Changes to a minibinder for the methyltransferase RsmD

The target was the 16S rRNA (guanine(966)-N(2))-methyltransferase RsmD.

Target sequence: MRIVAGSLKGRSIVAPEGQGTRPTSDRARQAVFNVLEHAAWAEPLEGLRVMDLFAGSGALGFEAISRGAAFALFVETDDEARGAIRENADAYGVMGRTRVHRRSATDLGVRPGSDGEAFDLAFLDPPYRKGLGEQALLRLLEGNWLKPGAVVVFERGSDEPEIDTPGYERLDARDYGAARVLFLRMSPAAG

Starting binder: RPLTLEEYDDDEFFAFMLRKLAENGVSLEIQAAQRQRVDNVKAGRGTDEEFDEIVAFYMRIMQ

Here is the predicted structure of the unmutated complex.
């Protein structure tokens, strides 16, 4: 697996050892970022603050950094995955533009002052069919993690039941093999 | 669980950094200096900028 575009293009992404079943590919990541860079509703990635929830190796957050994001926060419960994220950040020379939280995306709490301003973009890539992404969407709101109008990229299994996303409007939905990716926007204050 | 979210995450980062210094054969003198900076931050004796200095120093020597 490699960074697809930007300042880190072609760099290897170290993945945690384990039995990951999710078929994240360079092609699928390219497709997601193509939407983020070209959709009419999309904000330029340059200078954005990004969260990578259920981060794994951090591929999504590091791709965003490669394409100009200013900062990436990685949230990951697995020790080996956090190790891989730190190894990647170290290898890329971007440790000063990252933070790693050893917490569940479903139990984020309130955004601490050490994380700075709220975030413009969040990736949610939970294990399929466990309801964890829906919980994370709620925790992002409750903890004031997102700026008004922030975009959330929520990957689900393509066979999962339709869900409501209270507090978020649906910008788009795309199918990439076994995945269905929802592009959501945090609703500004009602009315 | 007495640690704040920030303290908990910082401890993990510090452990990673110090391990990388040792694994890459950085001199014991340099490792001791960096450990002292870490200890100062954890004890509240450093400035708010001490964390940034820890990161900048690490990146400079590890390139």
């Amino acid at each position: 697996m490699r960074i697809v575009a930007g300042s880190l293009k072609g760099r290897s992404i170290v993945a945690p050892e384990g039995q990951g079943t999710r078929p994240t590919s360079d092609r699928a990541r390219q497709a997601v970022f193509n939407v983020l860079e070209h959709a009419a509703w999309a904000e330029p990635l340059e200078g954005l603050r990004v969260m990578d929830l259920f981060a794994g190796s951090g591929a999504l957050g590091f791709e965003a950094i490669s394409r100009g994001a200013a900062f990436a926060l990685f949230v990951e419960t697995d020790d080996e995955a956090r190790g891989a994220i730190r190894e990647n950040a170290d290898a890329y020379g971007v440790m000063g533009r990252t933070r790693v939280h050893r917490r569940s995306a479903t139990d984020l709490g309130v955004r601490p002052g050490s994380d700075g301003e709220a975030f413009d973009l969040a990736f949610l890539d939970p294990p399929y069919r466990k309801g964890l992404g829906e919980q994370a969407l709620l925790r992002l709101l409750e903890g004031n993690w997102l700026k008004p109008g922030a975009v959330v990229v929520f990957e689900r299994g393509s066979d999962e039941p339709e869900i409501d996303t209270p507090g978020y409007e649906r910008l788009d939905a795309r199918d990439y093999g076994a995945a269905r990716v929802l592009f959501l926007r945090m609703s500004p204050a009602a009315g | 669980r007495p640690l704040t979210l920030e303290e908990y995450d910082d401890d993990e980062f510090f452990a990673f950094m110090l391990r990388k210094l040792a694994e890459n054969g950085v001199s014991l003198e340099i490792q001791a200096a960096q450990r002292q900076r870490v200890d100062n931050v954890k004890a509240g004796r450093g400035t708010d900028e001490e964390f940034d200095e820890i990161v900048a120093f690490y990146m400079r020597i590890m390139q």

The structures and effects described here came from a computational model and remain unverified predictions.

The starting binder was the first template, meaning the best design so far. Against the target, asparagine in place of its Lys20 made for a far worse predicted binder. This first-helix lysine had formed a salt bridge with the target's Glu87, and the variant found no reliable pose. Asparagine, short and neutral, probably could not replace that pairing.

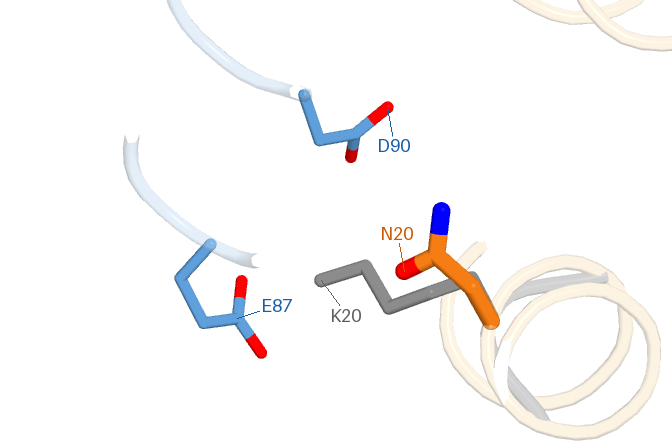
Asparagine in place of Lys20, laid onto the template's pose near Glu87 and Asp90, with the old side chain gray, the new one orange and target residues blue. These views use one predicted model apiece and draw its polar contacts as dashes; some don't hold up in repeat predictions, and the text doesn't count them.

With methionine in place of Glu12, the template remained the better predicted binder. Glu12, also in the first helix, had lain near the target's like-charged Asp79 but formed salt bridges with its Arg82, Arg86 and Arg102. The variant's placement was uncertain, presumably because methionine offered those arginines no opposite charge.

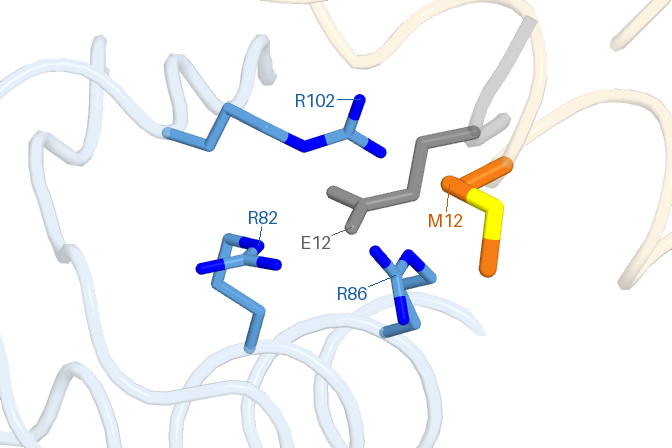
Methionine in place of Glu12, with target Arg82, Arg86 and Arg102.

Phenylalanine in place of Tyr58 was assessed, and the binder was predicted to underperform the template badly. From the third helix, tyrosine had rested against the target's Asp90 and Met95 and hydrogen-bonded to Asp90. Removing only its hydroxyl left no dependable pose, which pointed to that hydrogen bond as important.

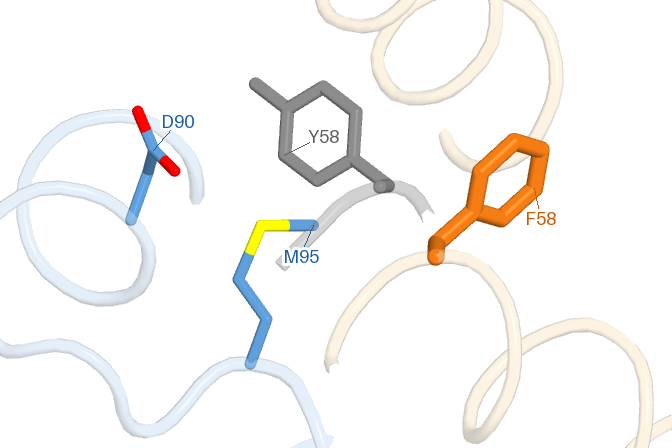
Phenylalanine in place of Tyr58, with target Asp90 and Met95.

In this binder, serine in place of Glu12 reduced predicted binding. The glutamate's bridges to the target's arginines gave way to an uncertain pose. A small polar side chain apparently substituted for the charge no better than a long nonpolar one.

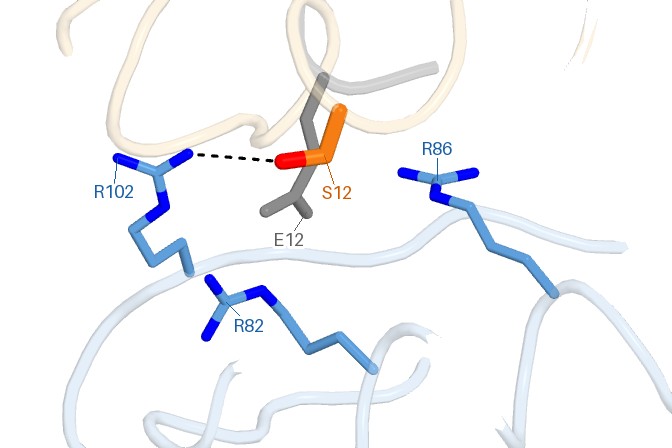
Serine in place of Glu12, with target Arg82, Arg86 and Arg102.

The variant with alanine in place of Val55 was predicted to bind less tightly than the template. This third-helix valine had only grazed the target's Gly96, yet the variant could not be placed with confidence. So faint a contact hardly explained the loss.

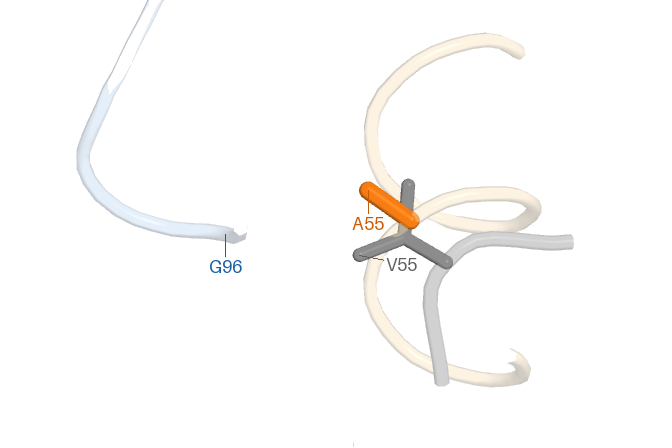
Alanine in place of Val55, with target Gly96.

A variant with glutamate in place of Tyr8 was built from the template, and it was the stronger predicted binder. Tyrosine had leaned from the first helix against the target's Arg102, whereas glutamate formed a salt bridge with it. An opposite charge seemed to suit this arginine better than a ring. This variant became the template.

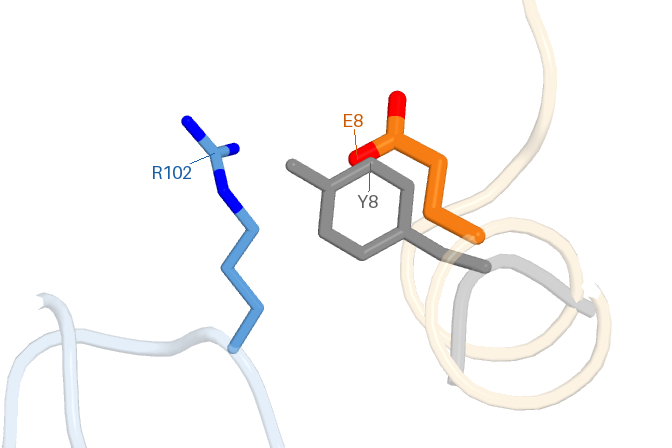
Glutamate in place of Tyr8, with target Arg102.

Glycine in place of Asp9, together with arginine in place of Asp10, made for a far worse predicted binder. Asp9 had hydrogen-bonded to the target's His101 and the backbone of Arg102, while Asp10 had paired with its Arg99. No trustworthy pose remained. Glycine lacked a side chain for those bonds and arginine reversed the charge, but their effects could not be separated.

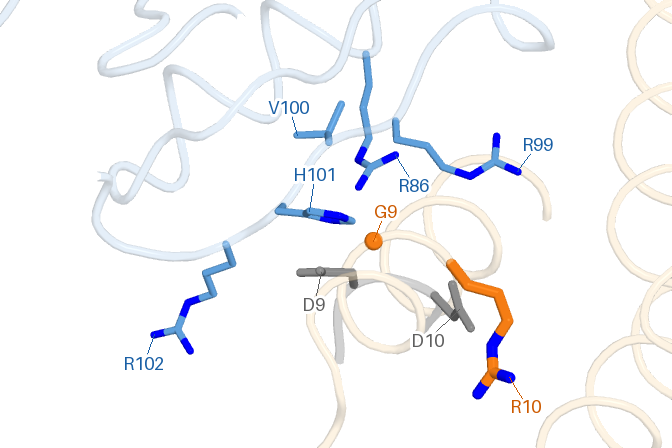
Glycine in place of Asp9 and arginine in place of Asp10, with target Arg86, Arg99, Val100, His101 and Arg102.

With arginine in place of Asp48, the template was roughly matched in predicted binding. This third-helix aspartate had made no lasting contact with the target. Arginine brought a like charge near the target's Arg99, at no evident cost, and the change was not kept.

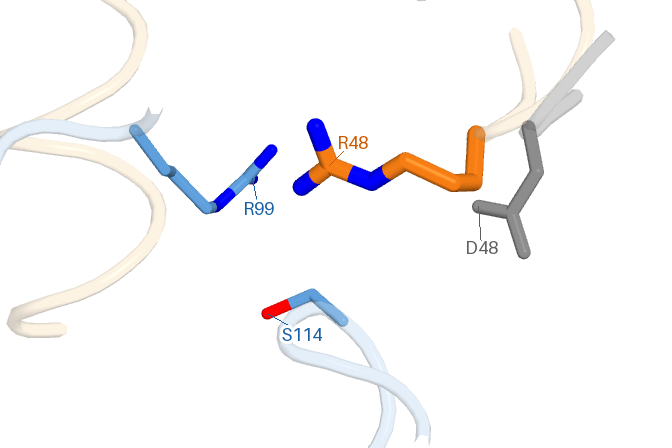
Arginine in place of Asp48, with target Arg99 and Ser114.

Phenylalanine in place of Asp9 was assessed, and the binder underperformed the template in the model. Aspartate's hydrogen bonds disappeared, and the ring settled against the target's Arg99 and Ser114 as the binder shifted. The binder's Arg1 now reached Arg103 and Asp107, and its Leu3 met His101, but its Leu5, Glu6 and Asp10 lost their contacts with Arg103, Pro112 and Arg99, respectively. Asp9 therefore seemed to help hold the first helix in position.

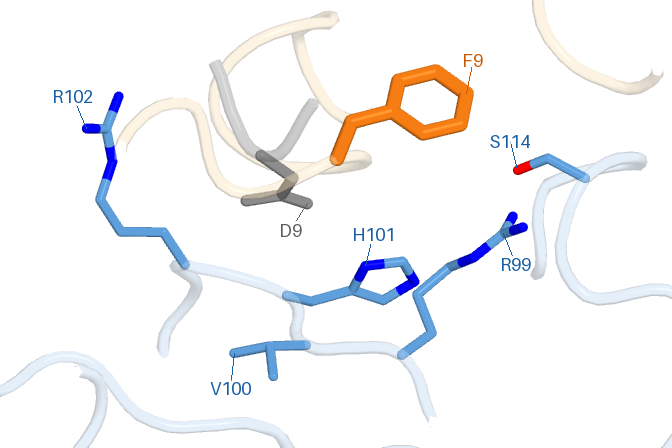
Phenylalanine in place of Asp9, with target Arg99, Val100, His101, Arg102 and Ser114.

Phenylalanine in place of Tyr58, now tried alongside Glu8, sharply reduced predicted binding. Without the hydroxyl that had bonded to the target's Asp90, the pose was again uncertain. The gain at position 8 evidently could not compensate.

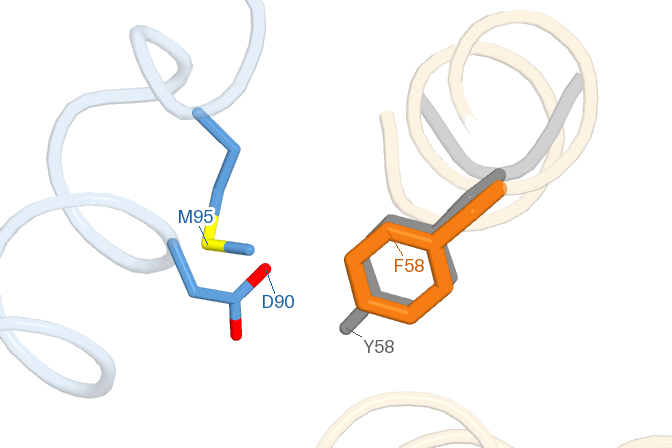
Phenylalanine in place of Tyr58 in the Glu8 template, with target Asp90 and Met95.

The variant with threonine in place of Asp10 and arginine in place of Tyr58 was predicted to bind far less tightly than the template. It gave up both the bridge to the target's Arg99 and the ring against Asp90 and Met95, and had no convincing pose. Arginine might in principle have paired with Asp90, but it lacked tyrosine's shape. Either change could have been responsible.

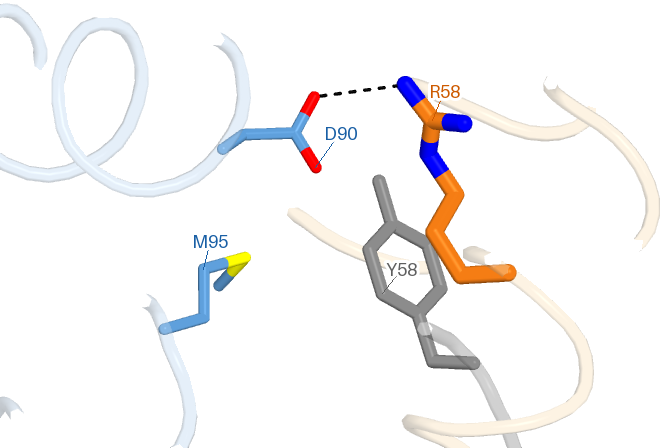
Arginine in place of Tyr58, with target Asp90 and Met95.

A variant with phenylalanine in place of Glu6 and valine in place of Phe51 was the weaker binder in the prediction. Glu6, in the first helix, had bridged to the target's Arg103 and touched Pro112; the new ring lay against Arg99 and Ser114 instead. In the third helix, valine lost Phe51's light touch on Arg99. The binder's Glu12 regained a bridge to Arg102 but stopped packing against Arg86. Losing Glu6's charge may have mattered, although neither change was tested alone.

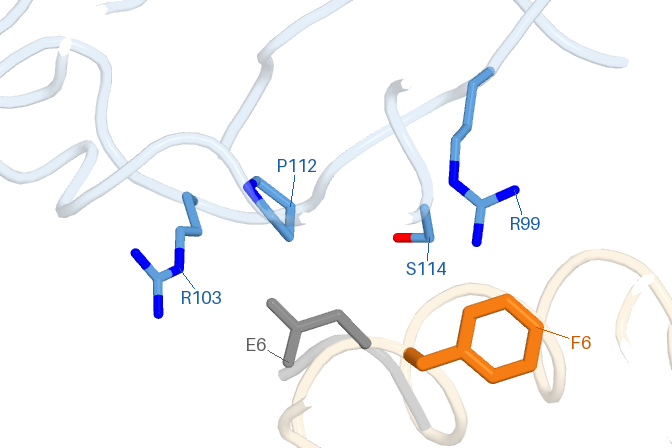
Phenylalanine in place of Glu6, with target Arg99, Arg103, Pro112 and Ser114.

Against the target, glutamine in place of Glu12 made for a much worse predicted binder. In this template, glutamate had bridged to the target's Arg82 and Arg86, and the variant had no secure pose. Glutamine kept nearly the same shape, so this result, with those for methionine and serine, argued that the charge itself counted.

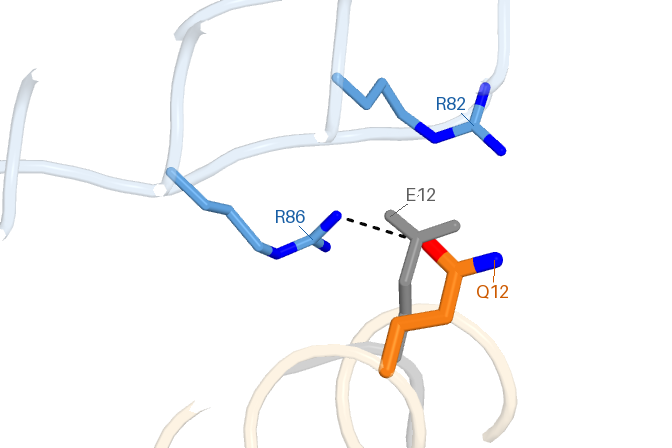
Glutamine in place of Glu12, with target Arg82 and Arg86.

With phenylalanine in place of Val41, the template was outperformed in predicted binding. Neither side chain at this second-helix position touched the target consistently, so the contacts did not explain the gain. This variant became the template.

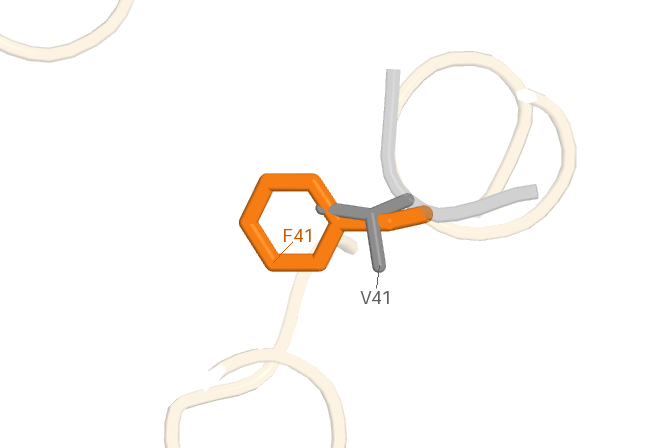
Phenylalanine in place of Val41, with no target residue close enough to draw.

Glutamate in place of Phe16 and serine in place of Asp48 were assessed together, and the binder was predicted to fall far short of the template. Phe16, in the first helix, had nestled against the target's Arg86, Glu87, Asp90 and Met95, while Asp48 had just brushed Gly113 and Ser114. The variant's pose was unresolved. Trading a ring for an acid beside two target acids was the likelier cause, though it was not isolated.

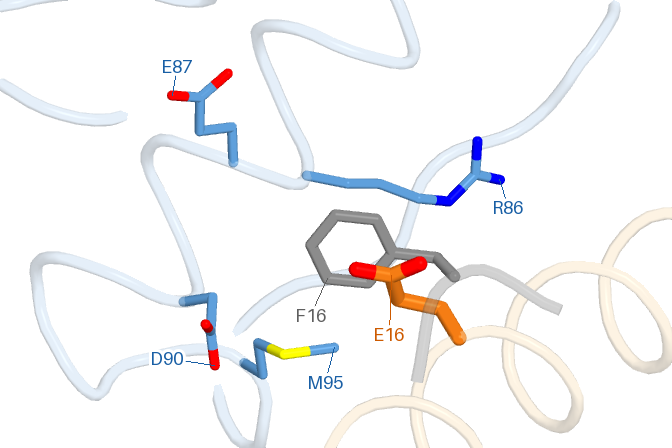
Glutamate in place of Phe16, with target Arg86, Glu87, Asp90 and Met95.

In this binder, glutamate in place of Phe13, with arginine in place of Asp48, boosted predicted binding. Glu13, in the first helix, kept phenylalanine's contact with the target's Met95 and added a salt bridge to Arg86. Arg48 rested on the target's Ser114, near the like charge of Arg99. Elsewhere, the binder's Glu6 gained a backbone hydrogen bond with Arg99 and its Met17 reached Met95, while its Phe51 left Arg99. Arg48 alone had made little difference on an earlier template, which suggested, without proving, that Glu13 drove the gain. Both changes were kept.

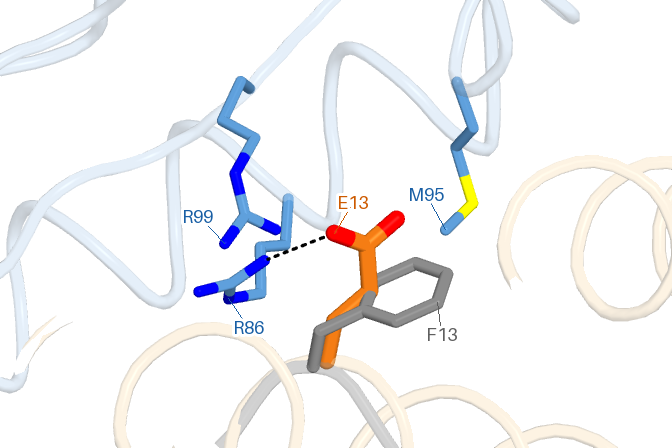
Glutamate in place of Phe13, with target Arg86, Met95 and Arg99.

That variant was the best overall, carrying Glu8, Glu13, Phe41 and Arg48. It had a confidently modelled interface and was predicted to bind far better than the starting design.

Final binder: RPLTLEEEDDDEEFAFMLRKLAENGVSLEIQAAQRQRVDNFKAGRGTREEFDEIVAFYMRIMQ

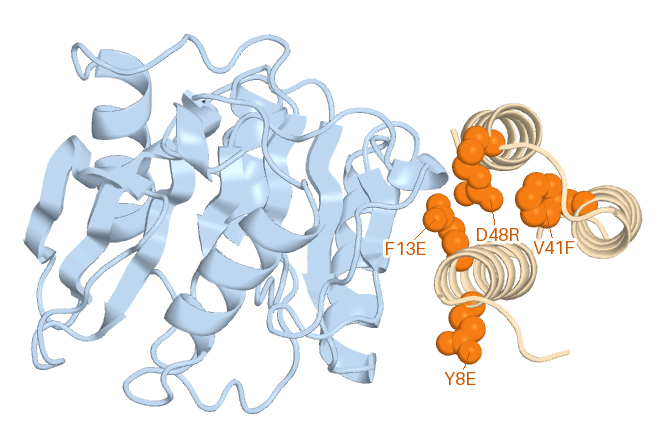
The final complex, with the target pale blue, the binder pale orange and the side chains that differ from the start as orange spheres.

The predictions favored a first helix that offered acids to the target's basic surface: Glu12 for Arg82 and Arg86, Asp9 for hydrogen bonds to His101 and the Arg102 backbone, and, on evidence from paired changes, Asp10 for Arg99 and Glu13 for Arg86. Glutamate also helped at position 8, although its bridge to Arg102 was not among the final contacts. Further along, the preference reversed, with the binder's Arg19 and Lys20 facing the target's Glu87, and Lys20 also reaching Asp90.

Around the target's Met95, the favored design placed Phe16, Met17, Val55, Met59 and Tyr58, whose hydroxyl bonded to Asp90. Away from the interface, it kept phenylalanine at position 41. The predictions weighed against neutralizing Glu12 or Lys20, putting a ring at position 9, shrinking Val55 or removing Tyr58's hydroxyl, and, less certainly, against replacing Glu6 with a ring or Phe16 with an acid.